The target is a bacterial protein containing a 2Fe-2S ferredoxin-type domain. Its binding site centres on the N-terminal strands and the loop between them, and extends to a nearby helix and the C-terminal segment. The binder is an antibody Fv.

Target sequence: MPIVTLMPSGRFIEVPSGTLLFDAACRAGLPVASSCSAEAVCGKCVMKIQSGMEKLSAPTEHEKRLLLRDKREASERISCMVRLYGDCTVSTSYW

Starting design: VH: EVQLLESGGGLVQPGGSLRLSCAVSGISLSRMVVNWVRQAPGKGLEWIGIIVISGITEYATWAKGRFTISRDNSKNTVYLQMNSLRAEDTAVYYCARMYLVSPTNTLIDLWGQGTLVTVSS VL: DIQMTQSPSSVSASVGDRVTITCQSSPSINIYFLSWYQQKPGKAPKLLIYEASKLQSGVPSRFSGSGSGTDFTLTISSLQPEDFATYYCGGQVIGSAEPTFGGGTKVEIK

Co-folded model of the target and the binder:
């Protein structure tokens, strides 16, 4: 089962392969932009991938468009559009 | 049974260096997060820093620059390198794992026995 | 960022007494991240209570935890000889790597 480590706290959670990164953060009790009530607004739930980018689903063309539109860094992904297939370490500006 | 065992403590002069080890048994280090915490004689608990599964570290502001946490997964061991030691660094040094207490939460759930570091001339 | 104020700093009690220890946080802490530790002289801390109120495996039922927000309580309903120790609350906010510990409460024989 993939392990998601949430920085800076260092807390982690094990989740089934294919779990949304947004859902993993919510299950771990961490606030994500767009609230954990599943009111995700695509493009606002951005997370920095500090390790394990190669273990995440590839960006769709829609995600790429939003990331480019909002001038996001190469290390950033939109968590409600990202599925986990291996271990990763993530952070946000609002944790 | 999971165990953490610190070693490498002892007497050191001010300005000296010391490397502590935290040997982990009963679980793979690749599946756990380790904190270092110290306790001066008769005092409370003071967090030093953390190393997470990926190897990323964070430190208390007072420790940054003098203390470095590292890991060697092949030896199932975490290290604390301490440089420029001072008398106020005299303490028992613990490694403490952060691990699952429930399917959705991790906390510090297990501490090693500690190793005493004494800094004096 | 977080401050944990633990009281009292010490308490003298007899076997069989009810002992109450409080921990006050600034800012508030989600109960999810609040824990209590027991430390006997010369020993490492041991986890007693996690998620503010849940007993760790092997901890006697005379220990209980309660509270939320800024105010948390550890209670020992009937003090036993092996319970004379120092107790620490520990907490963390989401945005900090640093767990914060209370100053400790020493429970001593009266």
């Amino acid at each position: 089962m993939p392990i998601v480590t949430l920085m800076p706290s260092g807390r982690f959670i094990e989740v089934p392969s294919g779990t949304l990164l947004f859902d993993a953060a919510c299950r771990a009790g961490l606030p994500v932009a767009s609230s954990c009530s599943a009111e995700a607004v695509c493009g606002k739930c951005v997370m920095k991938i500090q390790s394990g980018m190669e273990k995440l689903s590839a960006p769709t063309e829609h995600e790429k468009r939003l990331l480019l539109r909002d001038k996001r860094e190469a290390s950033e992904r939109i968590s409600c559009m990202v599925r986990l297939y291996g271990d990763c370490t993530v952070s946000t500006s609002y944790w | 049974e999971v165990q953490l065992l610190e070693s490498g403590g002892g007497l050191v002069q001010p300005g000296g260096s010391l490397r502590l080890s935290c040997a982990v048994s009963g679980i793979s280090l690749s599946r756990m997060v380790v904190n270092w915490v110290r306790q001066a004689p008769g005092k409370g608990l003071e967090w030093i820093g953390i190393i997470v599964i990926s190897g990323i570290t964070e430190y208390a502001t007072w420790a940054k620059g003098r203390f470095t946490i590292s890991r060697d997964n092949s030896k199932n061991t975490v290290y604390l390198q301490m440089n420029s030691l001072r008398a106020e660094d005299t303490a028992v040094y613990y490694c403490a794992r952060m691990y699952l207490v429930s399917p959705t939460n991790t906390l510090i759930d297990l501490w090693g026995q500690g190793t005493l570091v004494t800094v004096s001339s | 960022d977080i401050q944990m104020t633990q009281s009292p700093s010490s308490v003298s009690a007899s076997v069989g007494d009810r002992v109450t220890i409080t921990c006050q946080s600034s800012p508030s802490i989600n109960i999810y991240f609040l824990s209590w530790y027991q430390q006997k002289p010369g020993k490492a801390p041991k986890l007693l209570i996690y998620e503010a109120s849940k007993l760790q495996s092997g901890v006697p039922s005379r220990f209980s935890g309660s509270g939320s927000g800024t105010d948390f309580t550890l209670t020992i309903s009937s003090l036993q000889p092996e319970d004379f120790a120092t107790y620490y609350c520990g907490g963390q906010v989401i945005g900090s790597a640093e767990p914060t510990f209370g100053g400790g409460t020493k429970v001593e024989i009266k």

All structures and outcomes here are computed predictions, not measurements, and real binding may differ. Binder residues carry H: or L: for the heavy or light chain, target residues have no prefix, and numbering is sequential along each chain.

At the start, H:V33, H:I53, H:Y99, H:L100 and H:T106 surround F12. CDR-H2 also covers T5, M7 and T89, while CDR-L3 reaches P8, S9 and the nonpolar patch of L30, P31 and W95. Each trial alters the template, meaning the best design so far, and is compared with it.

In trial 1, the H:T104I/H:L107Q variant shows essentially unchanged predicted binding. Isoleucine keeps the threonine's contact with R27 but not with I13, and H:Q107 only grazes R11, as the leucine does. H:R31 also leaves I3. These contacts appear dispensable here, and the starting design remains the template.

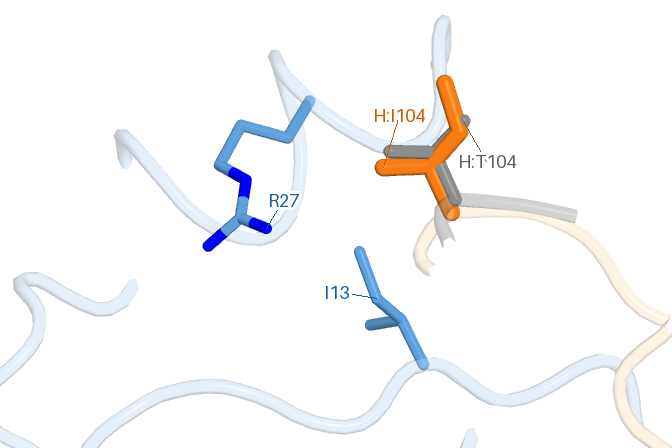
H:T104I is shown beside I13 and R27, with the old side chain gray, the new one orange and target residues blue. Throughout, dashed lines are the polar contacts of just the one model drawn; the text goes by what most predictions agree on, which may be fewer bonds.

After H:E58D/H:T104D in trial 2, the binder is expected to show a large loss in affinity. In the template, H:E58 lies against M7 and H:T104 against I13 and R27. The variant cannot be placed reliably, so its contacts are unknown. Shorter reach at H:58 or a charge beside nonpolar I13 could each be costly.

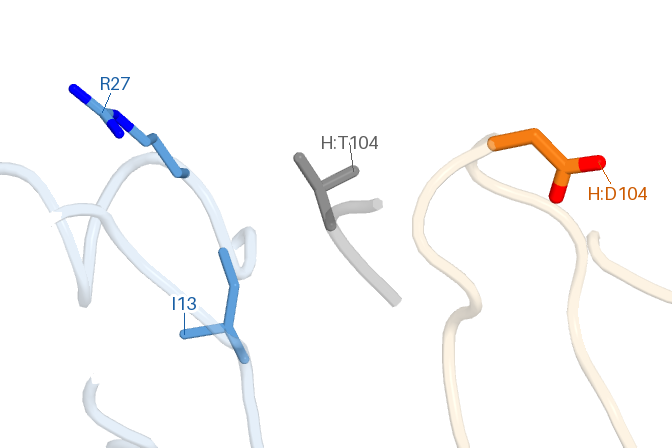
H:T104D is shown with I13 and R27, the variant overlaid on the template's pose.

For the L:F33W/L:I94F variant of trial 3, predicted affinity stays about level. Tryptophan rests on R11 as phenylalanine does. L:F94 keeps L30 and W95 while exchanging P31 for L6, and L:Y32 now meets A28. The larger rings seem to fit without net benefit, and neither is kept.

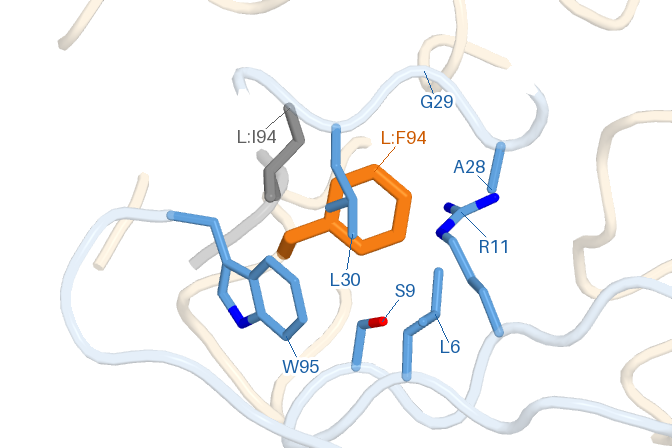
L:I94F is shown among target residues including L6, A28, L30 and W95.

In trial 4, the L:V93T/L:G95Y form is predicted to grip the target more tightly. Glycine only skims P8 and W95, whereas tyrosine lies against Y94 and W95. L:T93 brushes S9, where valine has no steady contact. L:A97 trades packing on P8 for a backbone hydrogen bond, and H:M98 reaches G10, although H:T106 and L:Q92 lose their hydrogen bonds to R11. Aromatic packing from CDR-L3 plausibly explains the gain, but neither change is tested alone. Both enter the template.

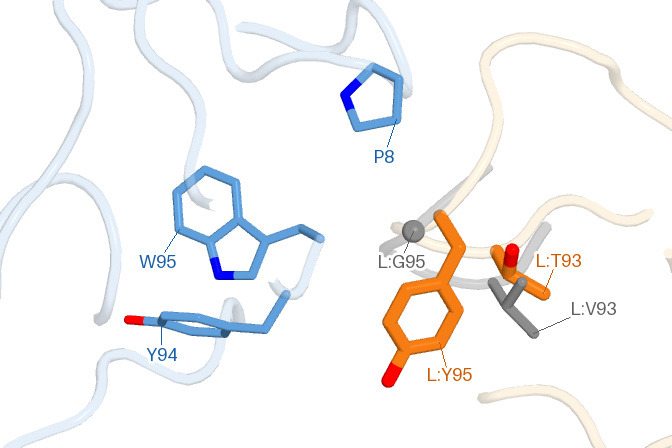
L:V93T/L:G95Y is shown with P8, Y94 and W95.

In trial 5, H:T104I/L:Y95K is expected to make the Fv a looser binder. H:I104 again keeps R27 and loses I13, this time adding a backbone hydrogen bond to R11. Lysine retains W95 but gives up Y94, and H:M98 leaves G10. Since H:T104I is tolerated in the pairing of trial 1, loss of the aromatic ring is the likelier cause.

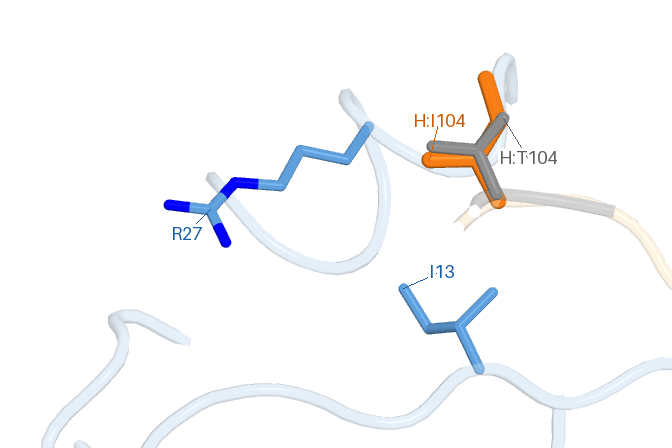
H:T104I is shown next to I13 and R27.

In trial 6, the H:I53T/H:T106I variant shows much poorer predicted binding. H:I53 sits against I3 and F12, whereas the smaller, polar threonine only grazes T5. H:T106 packs against F12 and hydrogen bonds to its backbone, while isoleucine, lacking a hydroxyl, lies on R11 instead. The contacts of H:Y99 with F12, H:T104 with R27 and L:I94 with W95 also disappear. Together the changes appear to open the enclosure around F12.

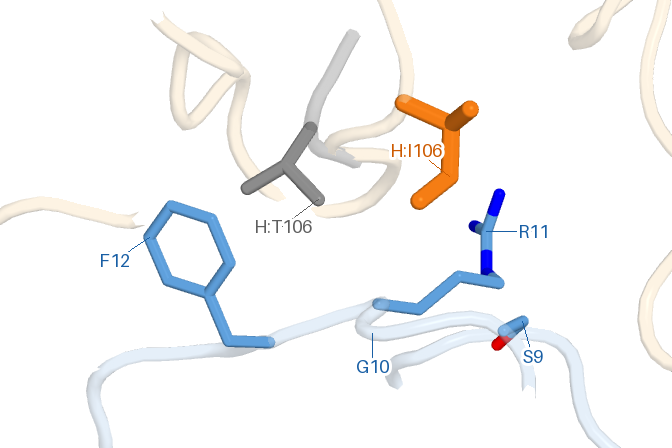
H:T106I is shown with S9, G10, R11 and F12.

After H:Y99I in trial 7, the binder is expected to lose affinity. The CDR-H3 tyrosine rests against F12, which isoleucine scarcely reaches. H:I53 and the H:T106 hydrogen bond also disengage from F12, and H:M98 from G10. A new H:R31 salt bridge to D87 and H:E58 contact with P8 do not compensate, suggesting that the ring helps organize the surrounding interface.

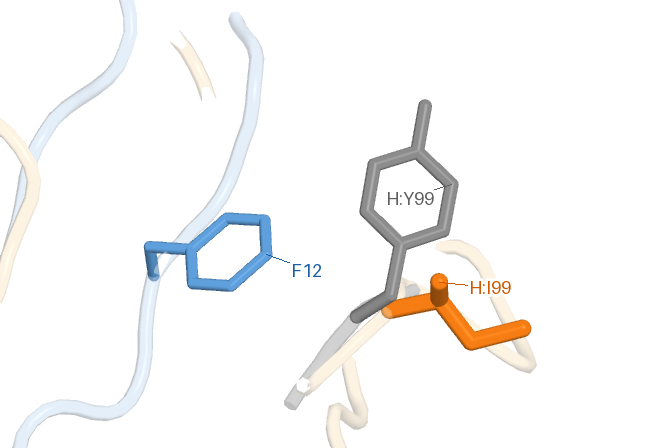
H:Y99I is shown beside F12.

For the H:V52N variant of trial 8, computed affinity falls sharply. The CDR-H2 valine fits against T5 and M7, while asparagine makes only glancing contact with them and G10. H:I56 leaves Q50, H:M98 leaves G10 and L:Q92 loses its hydrogen bond to S9, though H:T106 regains its bond to R11. A polar amide probably pays to shed water here without finding a partner.

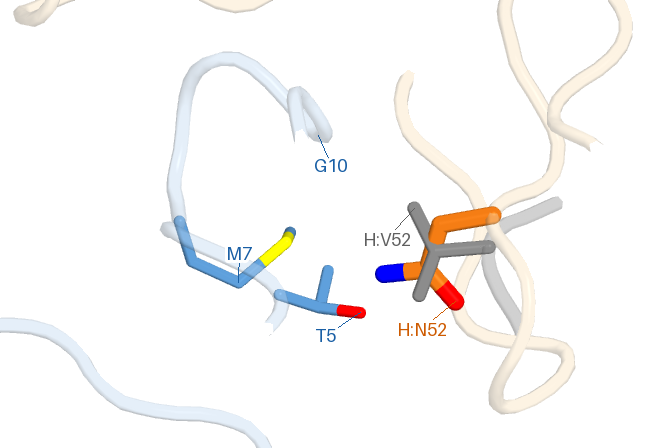
H:V52N is shown with T5, M7 and G10.

In trial 9, the L:A97G form is predicted to hold the target less tightly. Alanine forms a backbone-to-backbone hydrogen bond with P8, whereas glycine merely brushes P8 and S9. Glycine has the same bonding groups, so its greater flexibility may let CDR-L3 drift out of position. Recovery of the H:T106 bond to R11 does not offset the loss.

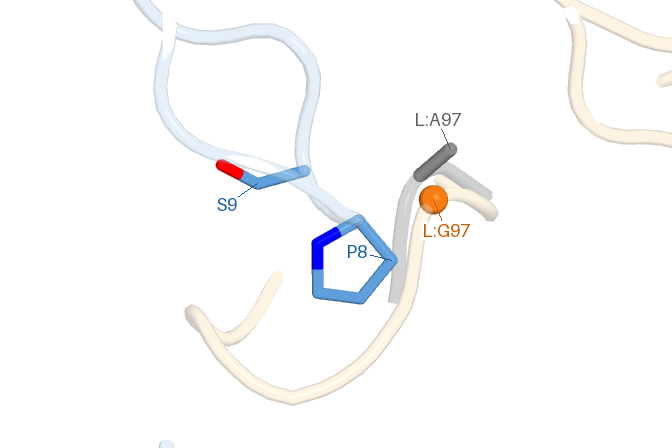
L:A97G is shown with P8 and S9.

In trial 10, H:S54E yields a looser binder in the prediction. Glutamate preserves the serine's hydrogen bond to T89 and adds contact with C88, but brings its negative charge close to D87. Repulsion between the carboxylates probably outweighs the added packing.

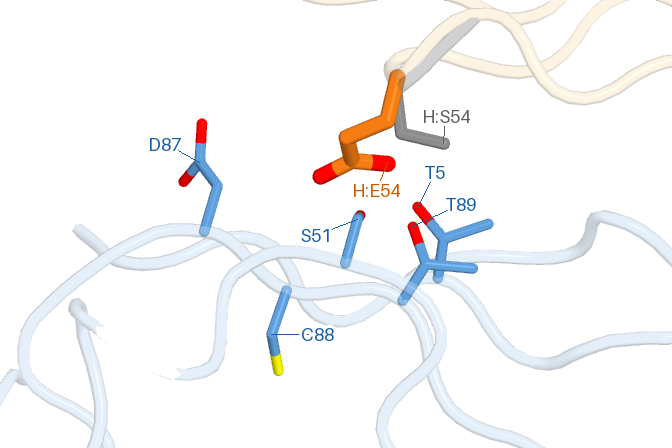
H:S54E is shown with T5, S51, D87, C88 and T89.

In trial 11, the L:S96R variant shows poorer modelled binding. Serine and arginine alike only skim P8 and S9, and elsewhere H:M98 loses G10. The contacts at the changed position do not explain the result.

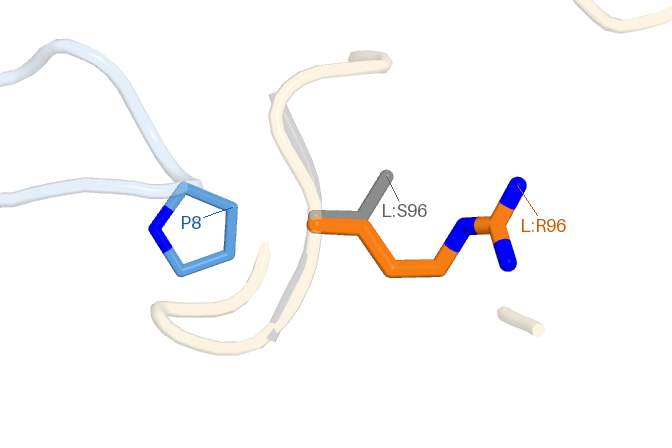
L:S96R is shown near P8.

After H:M98Y in trial 12, a loss in affinity is predicted. Tyrosine touches G10 as methionine does, but H:I53 and H:Y99 separate from F12, and H:L100 from E14. H:R31 gains a hydrogen bond to the M1 backbone. The bulky, rigid ring seems to displace neighbours that flexible methionine accommodates.

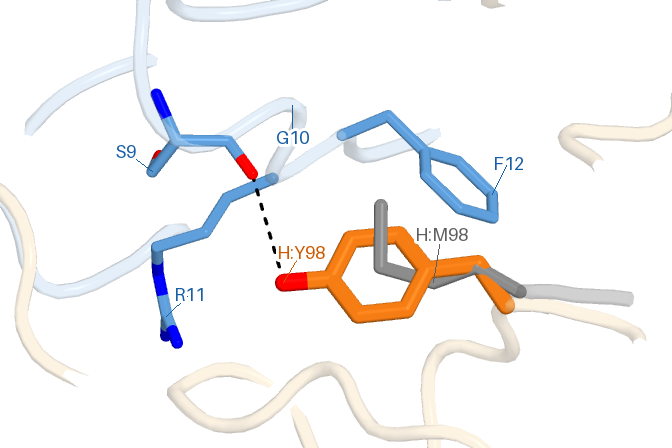
H:M98Y is shown with S9, G10, R11 and F12.

For the H:V33N variant of trial 13, predicted affinity rises. This CDR-H1 asparagine keeps the valine's contact with F12 and adds a hydrogen bond to the G10 backbone. H:T106 regains its backbone bond to R11, while L:I94 loses W95. Unlike at H:52, the amide finds a partner without sacrificing its packing, which probably accounts for the gain. H:V33N joins the template.

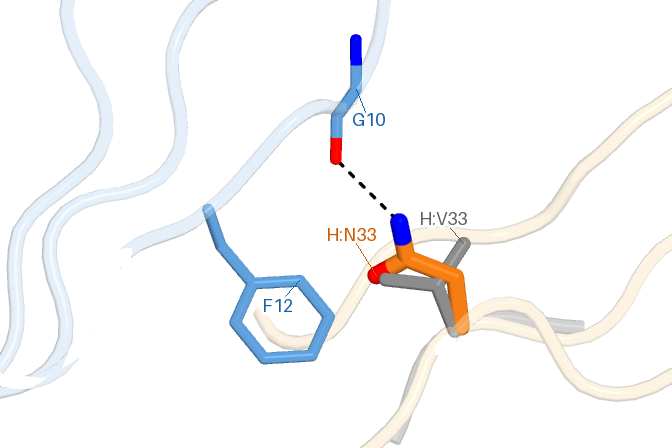
H:V33N is shown with G10 and F12.

In trial 14, the H:L107D/L:S96N form is predicted to grip far less tightly. Aspartate loses the leucine's faint contact with R11, and asparagine, like serine, only brushes P8 and S9. H:I53 leaves F12 and H:T104 leaves R27, while H:R31 picks up M1, I3 and D87. The local contacts explain little, so the effect may be indirect, and it cannot be assigned to either change.

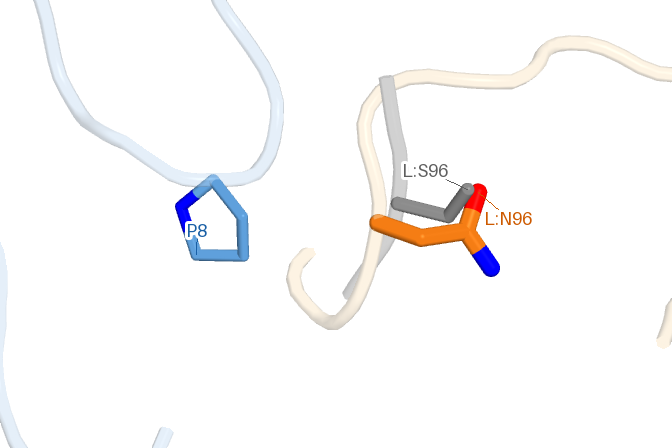
L:S96N is shown near P8.

In trial 15, H:L100Y/H:S102V is expected to make the Fv a much looser binder. Leucine lies against F12 and E14, whereas tyrosine keeps only F12. Neither serine nor valine at H:102 has a steady target contact. So small a difference hardly explains the drop, which may involve the shape of CDR-H3.

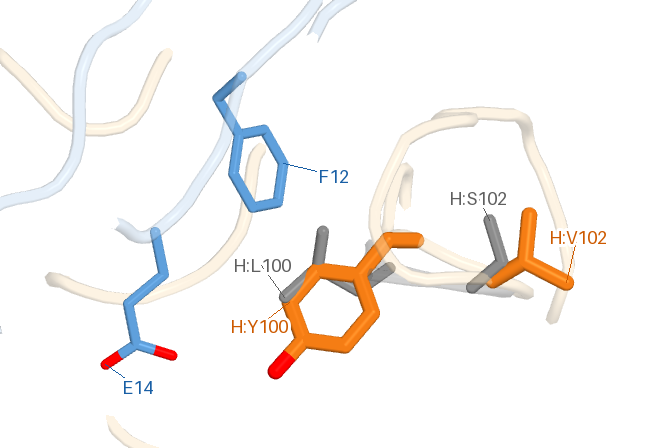
H:L100Y/H:S102V is shown with F12 and E14.

In trial 16, the H:L100Y/H:D109E variant shows about the same predicted binding as the template. Here tyrosine keeps both F12 and E14 and hydrogen bonds to E14, while neither acid at H:109 steadily engages the target. H:R31 gains M1, I3 and D87, but H:I53 loses F12, H:S54 loses T89 and H:I56 loses Q50. Tyrosine can therefore be tolerated, which points to H:S102V, or its combination with tyrosine, as the problem in trial 15. The template is retained.

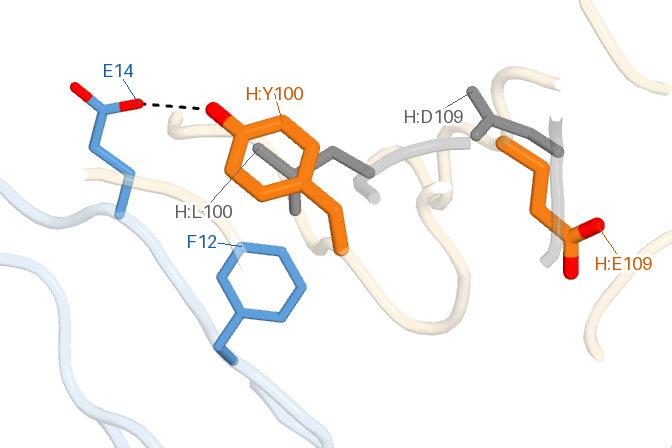
H:L100Y/H:D109E is shown with F12 and E14.

The best design overall is that of trial 13, carrying H:V33N/L:V93T/L:G95Y. It is predicted to bind far better than the starting design, and its interface is modelled with confidence.

Final design: VH: EVQLLESGGGLVQPGGSLRLSCAVSGISLSRMNVNWVRQAPGKGLEWIGIIVISGITEYATWAKGRFTISRDNSKNTVYLQMNSLRAEDTAVYYCARMYLVSPTNTLIDLWGQGTLVTVSS VL: DIQMTQSPSSVSASVGDRVTITCQSSPSINIYFLSWYQQKPGKAPKLLIYEASKLQSGVPSRFSGSGSGTDFTLTISSLQPEDFATYYCGGQTIYSAEPTFGGGTKVEIK

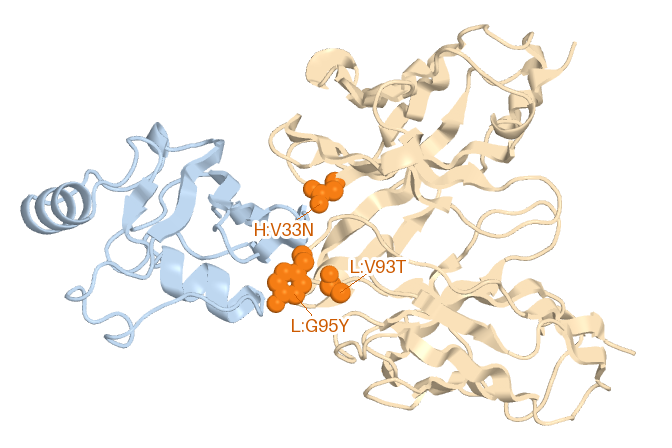
The whole final complex is shown with the target pale blue, the binder pale orange and the side chains changed by H:V33N/L:V93T/L:G95Y as orange spheres.

Against this target, the predictions favor a binder that encloses F12 and hydrogen bonds to the backbone from P8 to F12. The enclosure draws on nonpolar H:I53, aromatic H:Y99 and leucine or, in some settings, tyrosine at H:100, with flexible H:M98 alongside. The hydrogen bonds come from asparagine at H:33, threonine at H:106, glutamine at L:92 and the backbone of L:A97. On the flanks, they favor nonpolar H:V52 against T5 and M7, small neutral H:S54 at T89, and aromatic L:Y95, introduced with L:T93, against W95.

The predictions disfavor a polar amide at H:52, negative charge near D87, a bulky ring at H:98, isoleucine at H:99, arginine at L:96 and glycine at L:97. Aspartate at H:58, H:104 or H:107, valine at H:102, threonine at H:53, isoleucine at H:106, lysine at L:95 and asparagine at L:96 also warrant caution, although each is tested only as part of a pair.